# Nanobody mutations at a mixed nonpolar and charged site on an SMI1/KNR4 protein

This site on a Streptomyces SMI1/KNR4 family protein posed a problem of mixed chemistry. Aromatic and aliphatic side chains lay close to aspartates, a glutamate and arginines, so a binder had to cover greasy surface while accommodating charged groups that are costly to strip of water. All structures and binding changes described here were computed from models of the interface, and none was measured.

Target sequence: MTLRRSGPSCPVASAAFLSADETTAWFRAWTGNGDLNGDGFRVFGQDGTGGYAAFWLIRRGRALVEQPVVFLGSEGETGVVACNLAGFLWLLADGFGPWEAATSYEPDRVPRANRELTAIAEDFAPHLRASATAVTEQATREFPDFGDTIMELCR

Starting nanobody (VHH): QVQLQESGGGLVQPGGSLRLSCAASGFTDSIYAMGWFRQAPGKEREFVAASNLAFYYTNYADSVKGRFTISTDNAKNTVYLQMNSLNSGDTAVYYCAAKTTLGRDTSTPGKYDYWGQGTQVTVSS

Co-folded model of the target and the binder:
Amino acid sequence: MTLRRSGPSCPVASAAFLSADETTAWFRAWTGNGDLNGDGFRVFGQDGTGGYAAFWLIRRGRALVEQPVVFLGSEGETGVVACNLAGFLWLLADGFGPWEAATSYEPDRVPRANRELTAIAEDFAPHLRASATAVTEQATREFPDFGDTIMELCR
Amino acid sequence: QVQLQESGGGLVQPGGSLRLSCAASGFTDSIYAMGWFRQAPGKEREFVAASNLAFYYTNYADSVKGRFTISTDNAKNTVYLQMNSLNSGDTAVYYCAAKTTLGRDTSTPGKYDYWGQGTQVTVSS
Repeated sequence: MTLRRSGPSCPVASAAFLSADETTAWFRAWTGNGDLNGDGFRVFGQDGTGGYAAFWLIRRGRALVEQPVVFLGSEGETGVVACNLAGFLWLLADGFGPWEAATSYEPDRVPRANRELTAIAEDFAPHLRASATAVTEQATREFPDFGDTIMELCR
Repeated sequence: QVQLQESGGGLVQPGGSLRLSCAASGFTDSIYAMGWFRQAPGKEREFVAASNLAFYYTNYADSVKGRFTISTDNAKNTVYLQMNSLNSGDTAVYYCAAKTTLGRDTSTPGKYDYWGQGTQVTVSS
């Protein structure tokens, strides 16, 4: 999955999930906490800032596409950016990236909608169209404590 | 709506083993941790072990480290406590608990929203 370019950073994307070992090494490095493992995440992308986008496997027994999408930025930007894959695709279609969603970035001008990503979102979830703002607000309402909890795990 | 059902308690000799189970029913996506606590007669309820389901780590009370192991079966929404090398100090009612609020602290009883009825473990010669 390739993260779309939007906002101030160009995404750098992986075509595959990180391995379990790679995810654990990353999460330990990010948190500074060697007692953790990365098994609660499936990292599928990296944006141009070097931050990682991942599914957070909090909905036990549910399909991966139903799991929330989180962003863990290279400088500590942290948040749940969408409640599921459908929301994340519509966020991207609306011209927002995961960094912008996690930081509540307000661009100087309206981001341009992406026609290719809109087509993907319509094919995947045609009845769930939402603006980037609506997607991120819903994610924050459902998971208001994610960022604080991640920071409590650091060191 | 969430209900917790413990099983596996009983009478065992010192040095013996027991495996406790706790099945969650009525589960929602918001269970972030499950823990085991115990209460001996005349004592306060104390932390034994917890599994943080949101971030996939475990922690243990010092008195049980190396002897007890918590594990989970995600498909069955069940948490287990394997108790080995039991001694008389382990005699207590063991409670399963579920935490529906995110947070690092999994060892404080007041952070847990749902509790089972408890299962008695008695270590006696």

Residues were numbered sequentially along each chain, without an antibody numbering scheme. Each mutant was made from, and compared with, the best design up to that point, called the template.

## L53Y+F55G

If tested, L53Y+F55G was expected to come out behind the template. In the binder's CDR2, Leu53 had rested against target Arg60 and made a backbone hydrogen bond to it, while Phe55 had sat among target Phe41, Trp56, Phe146, Thr149, Ile150 and Leu153. The mutant could not be placed reliably. Glycine probably left that nonpolar pocket empty, though the bulkier tyrosine may also have contributed.

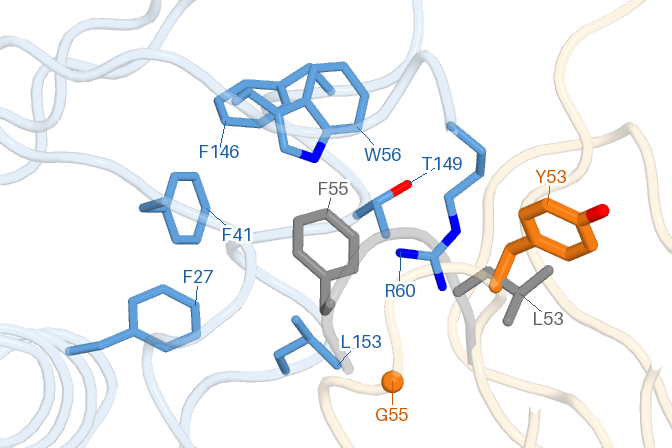
F55G and L53Y laid onto the template's pose near target Phe41, Trp56, Arg60 and Leu153, with old side chains gray, new ones orange and target residues blue. The close-ups each come from a single predicted structure, whose polar contacts are dashed; the text counts only contacts that most of the models share.

## D29N+F55P

The D29N+F55P mutant was predicted to lose affinity, and its binding geometry was uncertain. Binder Asp29, in CDR1, had lain against target Arg59 and formed a salt bridge with target Arg62, which neutral asparagine could not do. Proline removed the aromatic ring at binder position 55 and restricted the backbone. Either change could have been responsible.

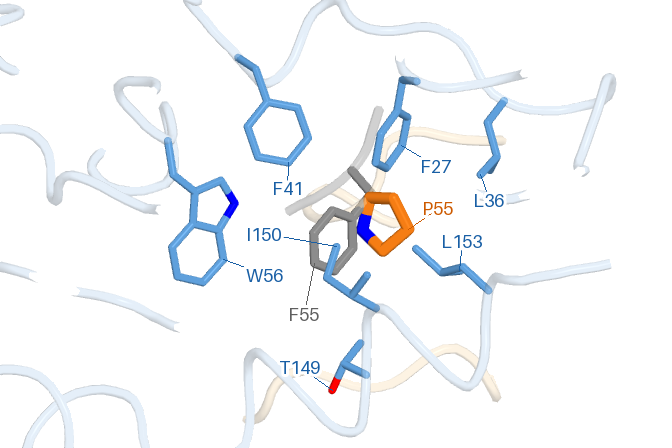
F55P laid onto the template's pose among target Phe41, Trp56, Ile150 and Leu153.

## D29E+L102I

For D29E+L102I, predicted binding moved downward. Glutamate kept the charge of binder Asp29 on a longer side chain. Isoleucine shifted the branch point of CDR3 Leu102, which had touched target Trp56, Asp145, Phe146 and Thr149. Both mutations were conservative, yet no dependable pose emerged to show which contacts suffered.

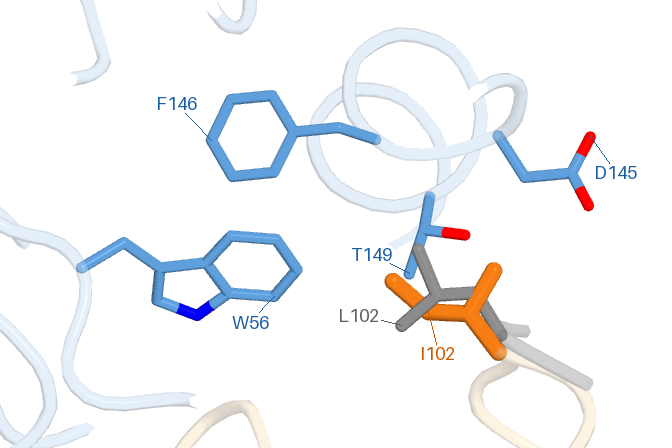
L102I beside target Trp56, Asp145, Phe146 and Thr149.

## F55S

F55S was expected to trail the template in a test, and the model found no convincing placement for it. This mutation isolated binder position 55. A small hydroxyl side chain presumably could neither fill the space between target Phe41, Trp56 and Leu153 nor suit its nonpolar lining.

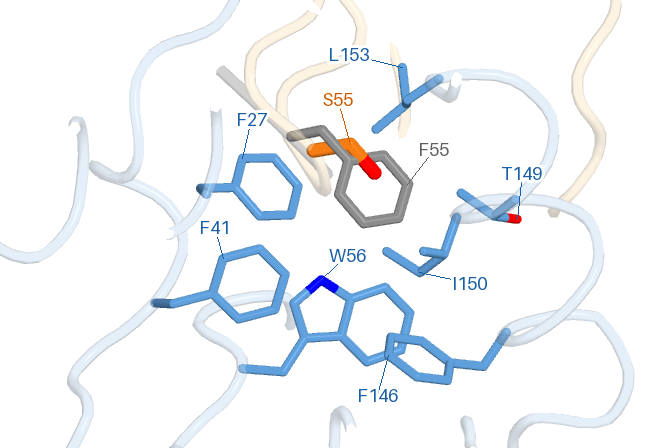
F55S among target Phe41, Trp56, Phe146, Ile150 and Leu153.

## Y56R+G103T

The Y56R+G103T mutant was computed to bind more weakly. In CDR2, Tyr56 had covered target Asp39 and Gly40, hydrogen bonded to target Arg60 and made a backbone hydrogen bond to target Asn37. In CDR3, Gly103 had grazed target Thr149 and Glu152. Losing the ring or crowding the loop might have mattered, but the pose was too uncertain to tell.

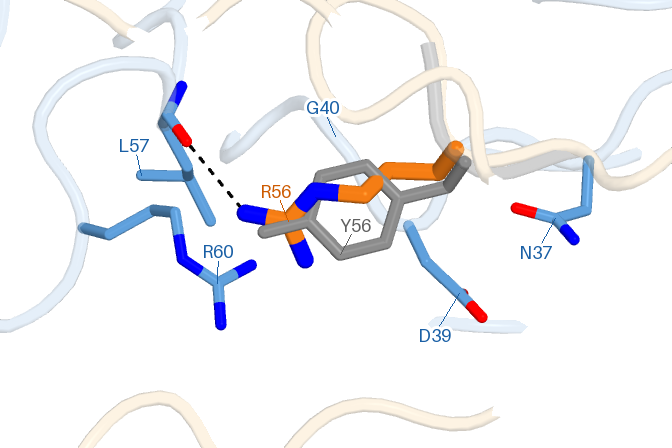
Y56R near target Asn37, Asp39, Gly40 and Arg60.

## Y57F+R104Y

With Y57F+R104Y, predicted binding moved upward, and this mutant became the template. Binder Phe57 kept the tyrosine's contacts with target Leu36 and Leu153. Binder Tyr104 retained the arginine's packing and backbone hydrogen bond with target Glu152, adding contact with target Leu153 and a hydrogen bond to target Arg155. Binder Tyr56 also gained a hydrogen bond to the backbone of target Leu57. The added contacts suggested a role for position 104, although neither mutation was isolated.

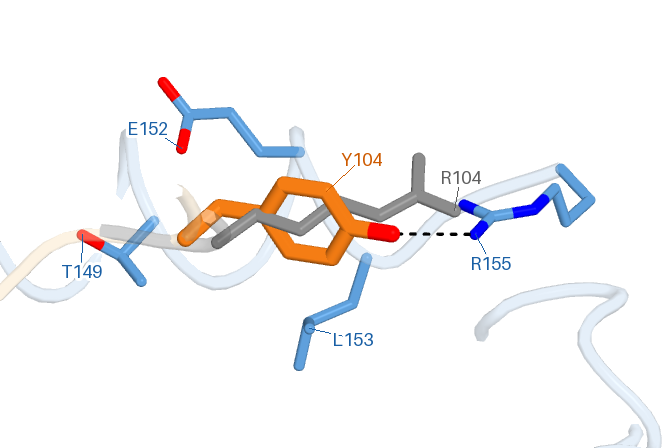
R104Y beside target Thr149, Glu152, Leu153 and Arg155.

## Y32L+L53G

If tested, Y32L+L53G was expected to fall behind the new template. Binder Tyr32, in CDR1, had leaned on target Ile58, and binder Leu53 on target Arg60. No trustworthy pose was obtained. Both mutations reduced the surface available for packing, and glycine may also have loosened CDR2.

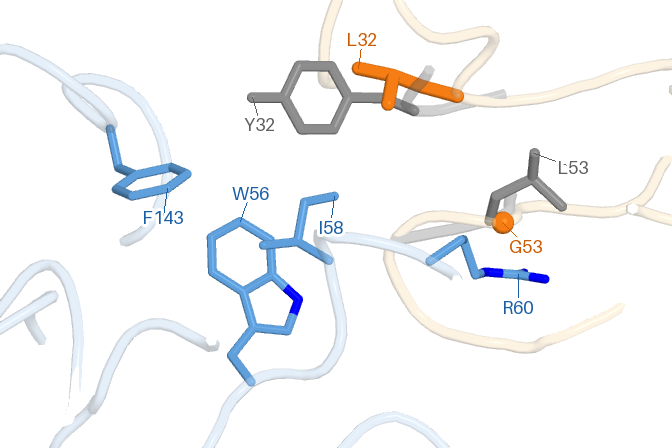
Y32L and L53G near target Trp56, Ile58, Arg60 and Phe143.

## Y104I

The Y104I mutant was predicted to gain affinity and was carried forward. Binder Ile104 still lay against target Glu152 and Leu153, but both the backbone hydrogen bond to Glu152 and the hydrogen bond to target Arg155 disappeared. Those bonds were apparently dispensable. A plausible reading was that nonpolar fit against this target helix counted for more than polar contacts that water could also supply.

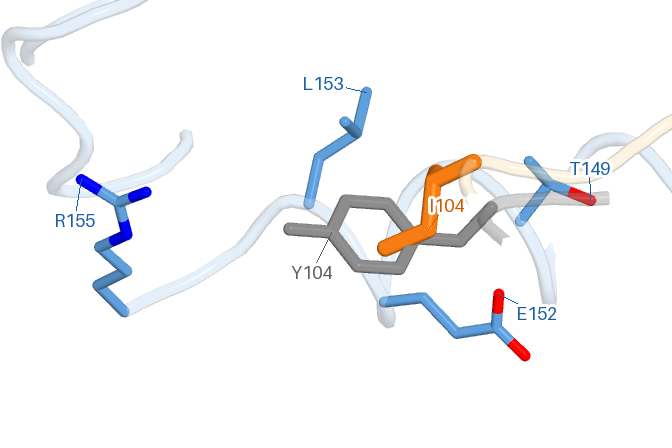
Y104I beside target Thr149, Glu152, Leu153 and Arg155.

## L102I

For L102I alone, the computed direction of binding was downward. Binder Leu102 had reached target Trp56, Asp145 and Thr149, whereas isoleucine kept only Trp56. A new contact between binder Tyr56 and target Leu57 did not compensate. Because the two side chains are isomers, shape was the likely cause: branching next to the backbone seemed to cost the reach from the target's strand to its helix.

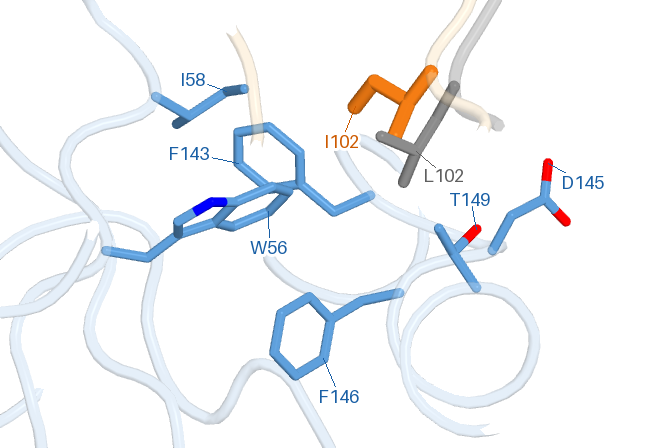
L102I among target Trp56, Ile58, Phe143, Asp145 and Thr149.

## F57V+I104V

F57V+I104V was expected to finish behind the template. Binder Val57 lost the phenylalanine's contact with target Leu153 and only brushed target Leu36. Binder Val104 still met target Glu152 and Leu153, and binder Ala54 gained packing against target Trp56. Trimming two side chains around Leu153 at once may have left it poorly covered, but their separate effects were unknown.

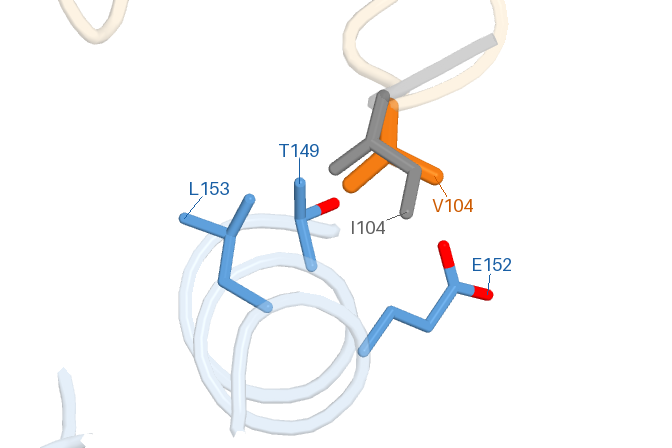
I104V beside target Thr149, Glu152 and Leu153.

## L53P

The L53P mutant was predicted to lose a great deal of affinity and could not be positioned with confidence. Binder Leu53 had packed against target Arg60. Proline is shorter, lacks a backbone NH and limits backbone angles, so it may also have distorted the CDR2 stretch carrying binder Phe55 and Tyr56.

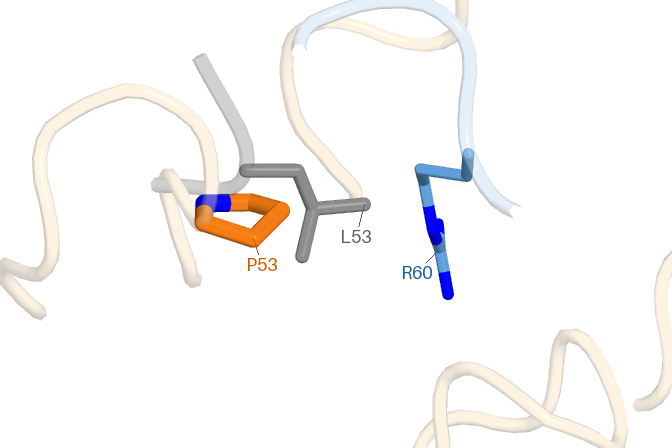
L53P next to target Arg60.

## L53V+Y56E

With L53V+Y56E, modelled binding went sharply downward. Binder Val53 hardly reached target Arg60. Binder Glu56 kept the backbone hydrogen bond to target Asn37 and contact with target Asp39, but lost target Gly40 and the hydrogen bond to the backbone of target Leu57. Placing a carboxylate beside Asp39 probably added to the cost of the lost packing.

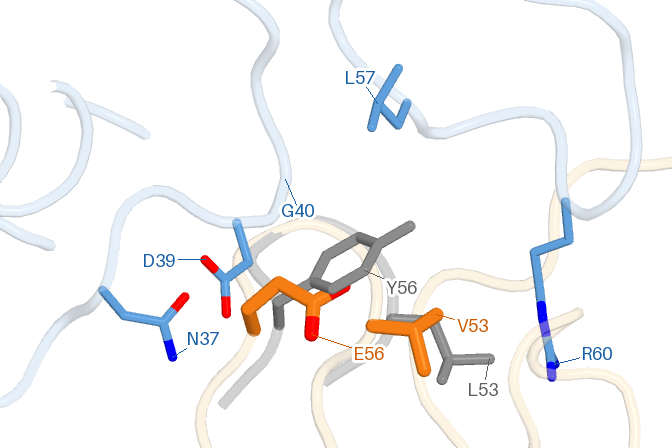
Y56E and L53V near target Asn37, Asp39, Gly40, Leu57 and Arg60.

## F55M+I104D

If tested, F55M+I104D was expected to come out far behind the template. Binder Met55 touched the same pocket residues as phenylalanine, and binder Tyr56 gained contact with target Leu57. Binder Asp104, however, lost target Leu153 and brought a negative charge close to target Glu152. Repulsion was the most visible explanation, though flexible methionine might also have filled the pocket less well than a ring.

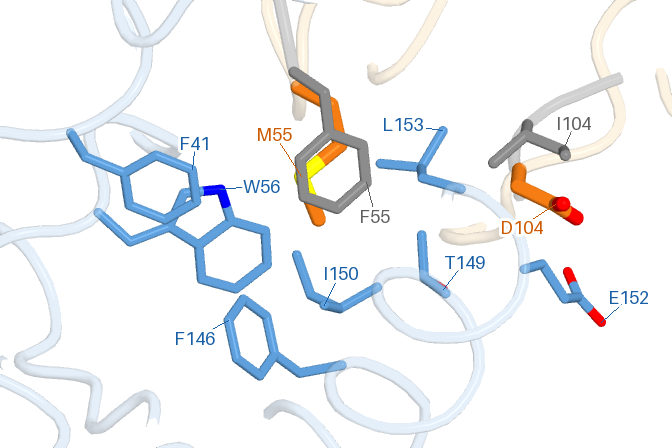
F55M and I104D with target Phe41, Trp56, Phe146, Glu152 and Leu153.

## A54S+F55H

The A54S+F55H mutant was predicted to bind far more weakly, with no reliable pose. Binder Ala54 had made a backbone hydrogen bond to target Trp56, beside the pocket holding binder Phe55. Histidine kept a ring but introduced nitrogens that need polar partners, a likely mismatch for that pocket. Serine's share could not be separated.

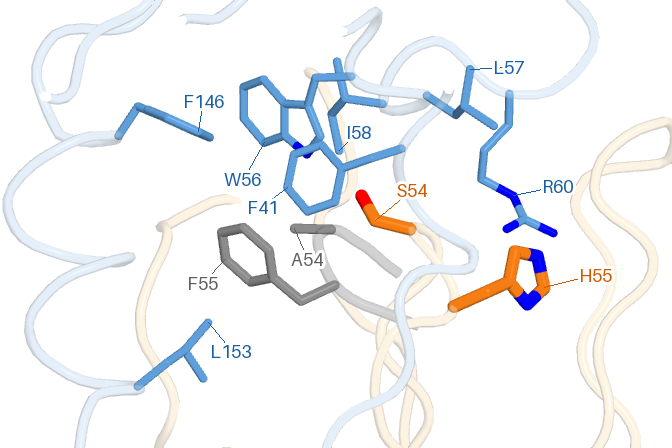
F55H and A54S laid onto the template's pose near target Phe41, Trp56, Leu57 and Leu153.

## Y32F+L102S

For Y32F+L102S, predicted binding turned steeply downward. Binder Phe32 kept contact with target Ile58 and added target Trp56. Binder Ser102 touched and hydrogen bonded to target Asp145, but gave up the leucine's contacts with target Trp56 and Thr149. That lost nonpolar bridge seemed the likelier cause, and the new hydrogen bond did not rescue the pair.

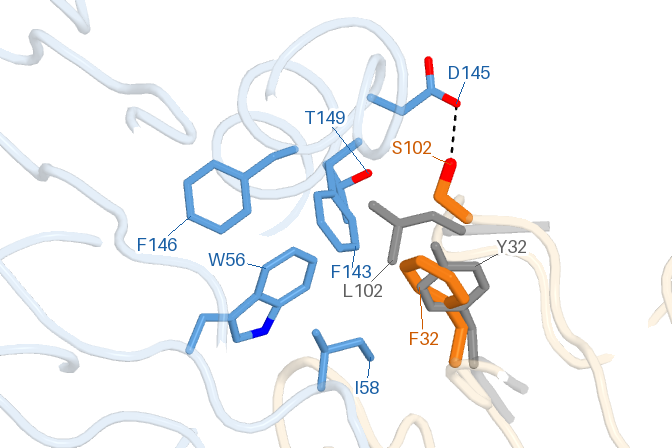
L102S and Y32F among target Trp56, Ile58, Asp145 and Thr149.

## Y32K+Y56R

Y32K+Y56R was expected to lag behind the template. Binder Lys32 still touched target Ile58, and binder Arg56 reproduced the tyrosine's contacts with target Asn37, Asp39, Gly40 and Leu57. Binder Thr28 and Asn77 even gained hydrogen bonds to target Arg60. The contacts did not explain the result, though partly burying two new charges might have been costly.

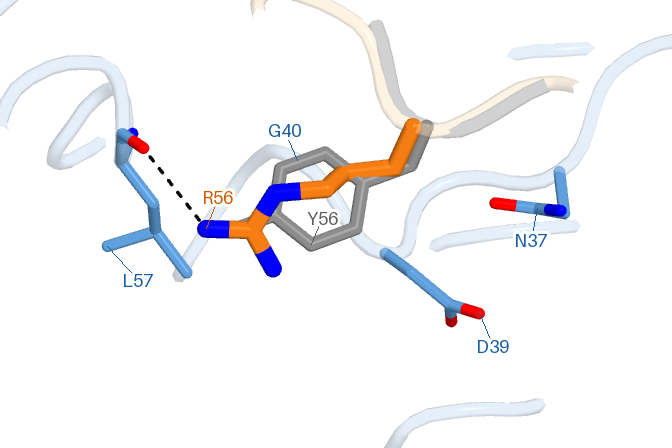
Y56R beside target Asn37, Asp39, Gly40 and Leu57.

## T100V+G103S

The T100V+G103S mutant was computed to gain affinity and became the template. In CDR3, neither threonine nor valine at position 100 made a persistent target contact, and Ser103 skimmed target Thr149 just as glycine had. The contacts offered no explanation. An indirect effect on loop shape or flexibility was possible.

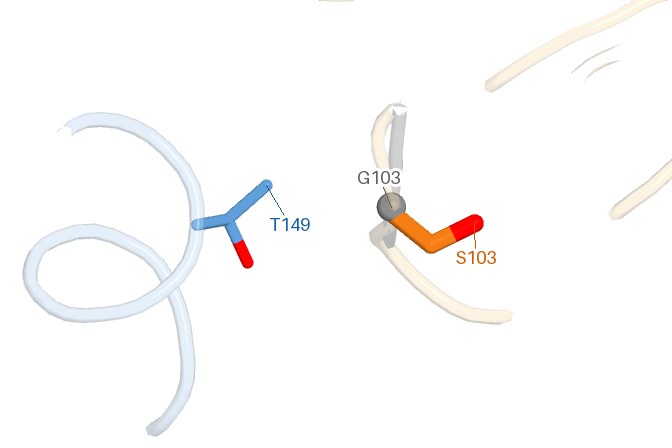
G103S next to target Thr149.

## S30L+F57T

With S30L+F57T, predicted binding moved upward, and both mutations were kept. In CDR1, Ser30 had scarcely reached target Ile58, whereas Leu30 settled against target Ile58, Arg59 and Phe143. Binder Thr57 gave up target Leu153 for glancing contacts with target Asp35, Leu36 and Asn37, and binder Phe55 lost contact with target Phe146. The new nonpolar packing plausibly outweighed those losses, although threonine may also have suited the polar loop nearby.

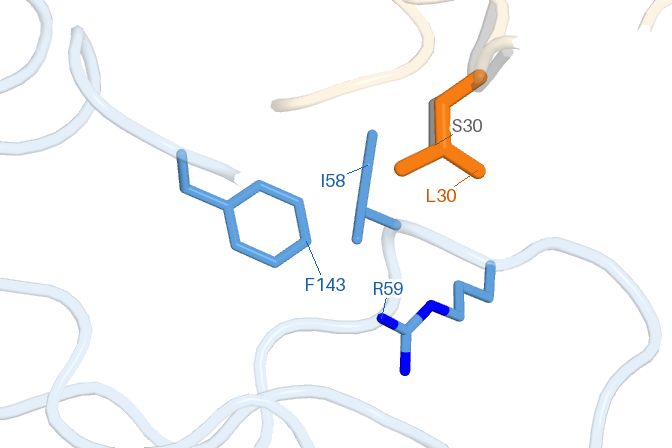
S30L beside target Ile58, Arg59 and Phe143.

## S30L+Y57T+T100V+G103S+R104I

The best design overall carried these mutations relative to the starting nanobody. It was predicted to bind far better than the start, and its interface was modelled with confidence.

Final sequence: QVQLQESGGGLVQPGGSLRLSCAASGFTDLIYAMGWFRQAPGKEREFVAASNLAFYTTNYADSVKGRFTISTDNAKNTVYLQMNSLNSGDTAVYYCAAKVTLSIDTSTPGKYDYWGQGTQVTVSS

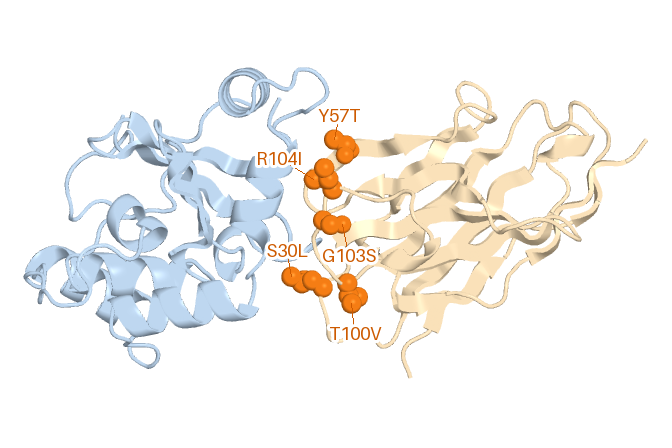
The whole final complex, with the target pale blue, the binder pale orange and side chains that differ from the start as orange spheres.

## What the target wanted from a binder

The predictions favored a nonpolar core built on binder Phe55 and Leu102. Position 55 suited a hydrophobic aromatic ring against target Phe41, Thr149, Ile150 and Leu153, and position 102 suited leucine's reach from target Trp56 to the helix bearing Asp145 and Thr149. Aliphatic side chains extended this core, with binder Ile104 against target Glu152 and Leu153, and binder Leu30, introduced together with Thr57, against target Ile58 and Phe143.

Around the core, the favored design kept binder Tyr32 on target Trp56 and Ile58, and binder Leu53 and framework Asn74 on target Arg60. Binder Tyr56 covered target Asp39 and Gly40 and hydrogen bonded to the backbone of target Leu57. Backbone hydrogen bonds tied binder Ala54 and Tyr56 to target Trp56 and Asn37, respectively. Binder position 57 did not require a ring.

The clearest things to avoid in the binder, each isolated by a single mutation, were serine at 55, isoleucine at 102 and proline at 53. Paired mutations argued less directly against other replacements of Phe55, smaller side chains at 53, serine at 102, charges at 32 or 56, and an acid at 104 facing target Glu152. Overall, the predictions favored well-shaped nonpolar packing over additional hydrogen bonds.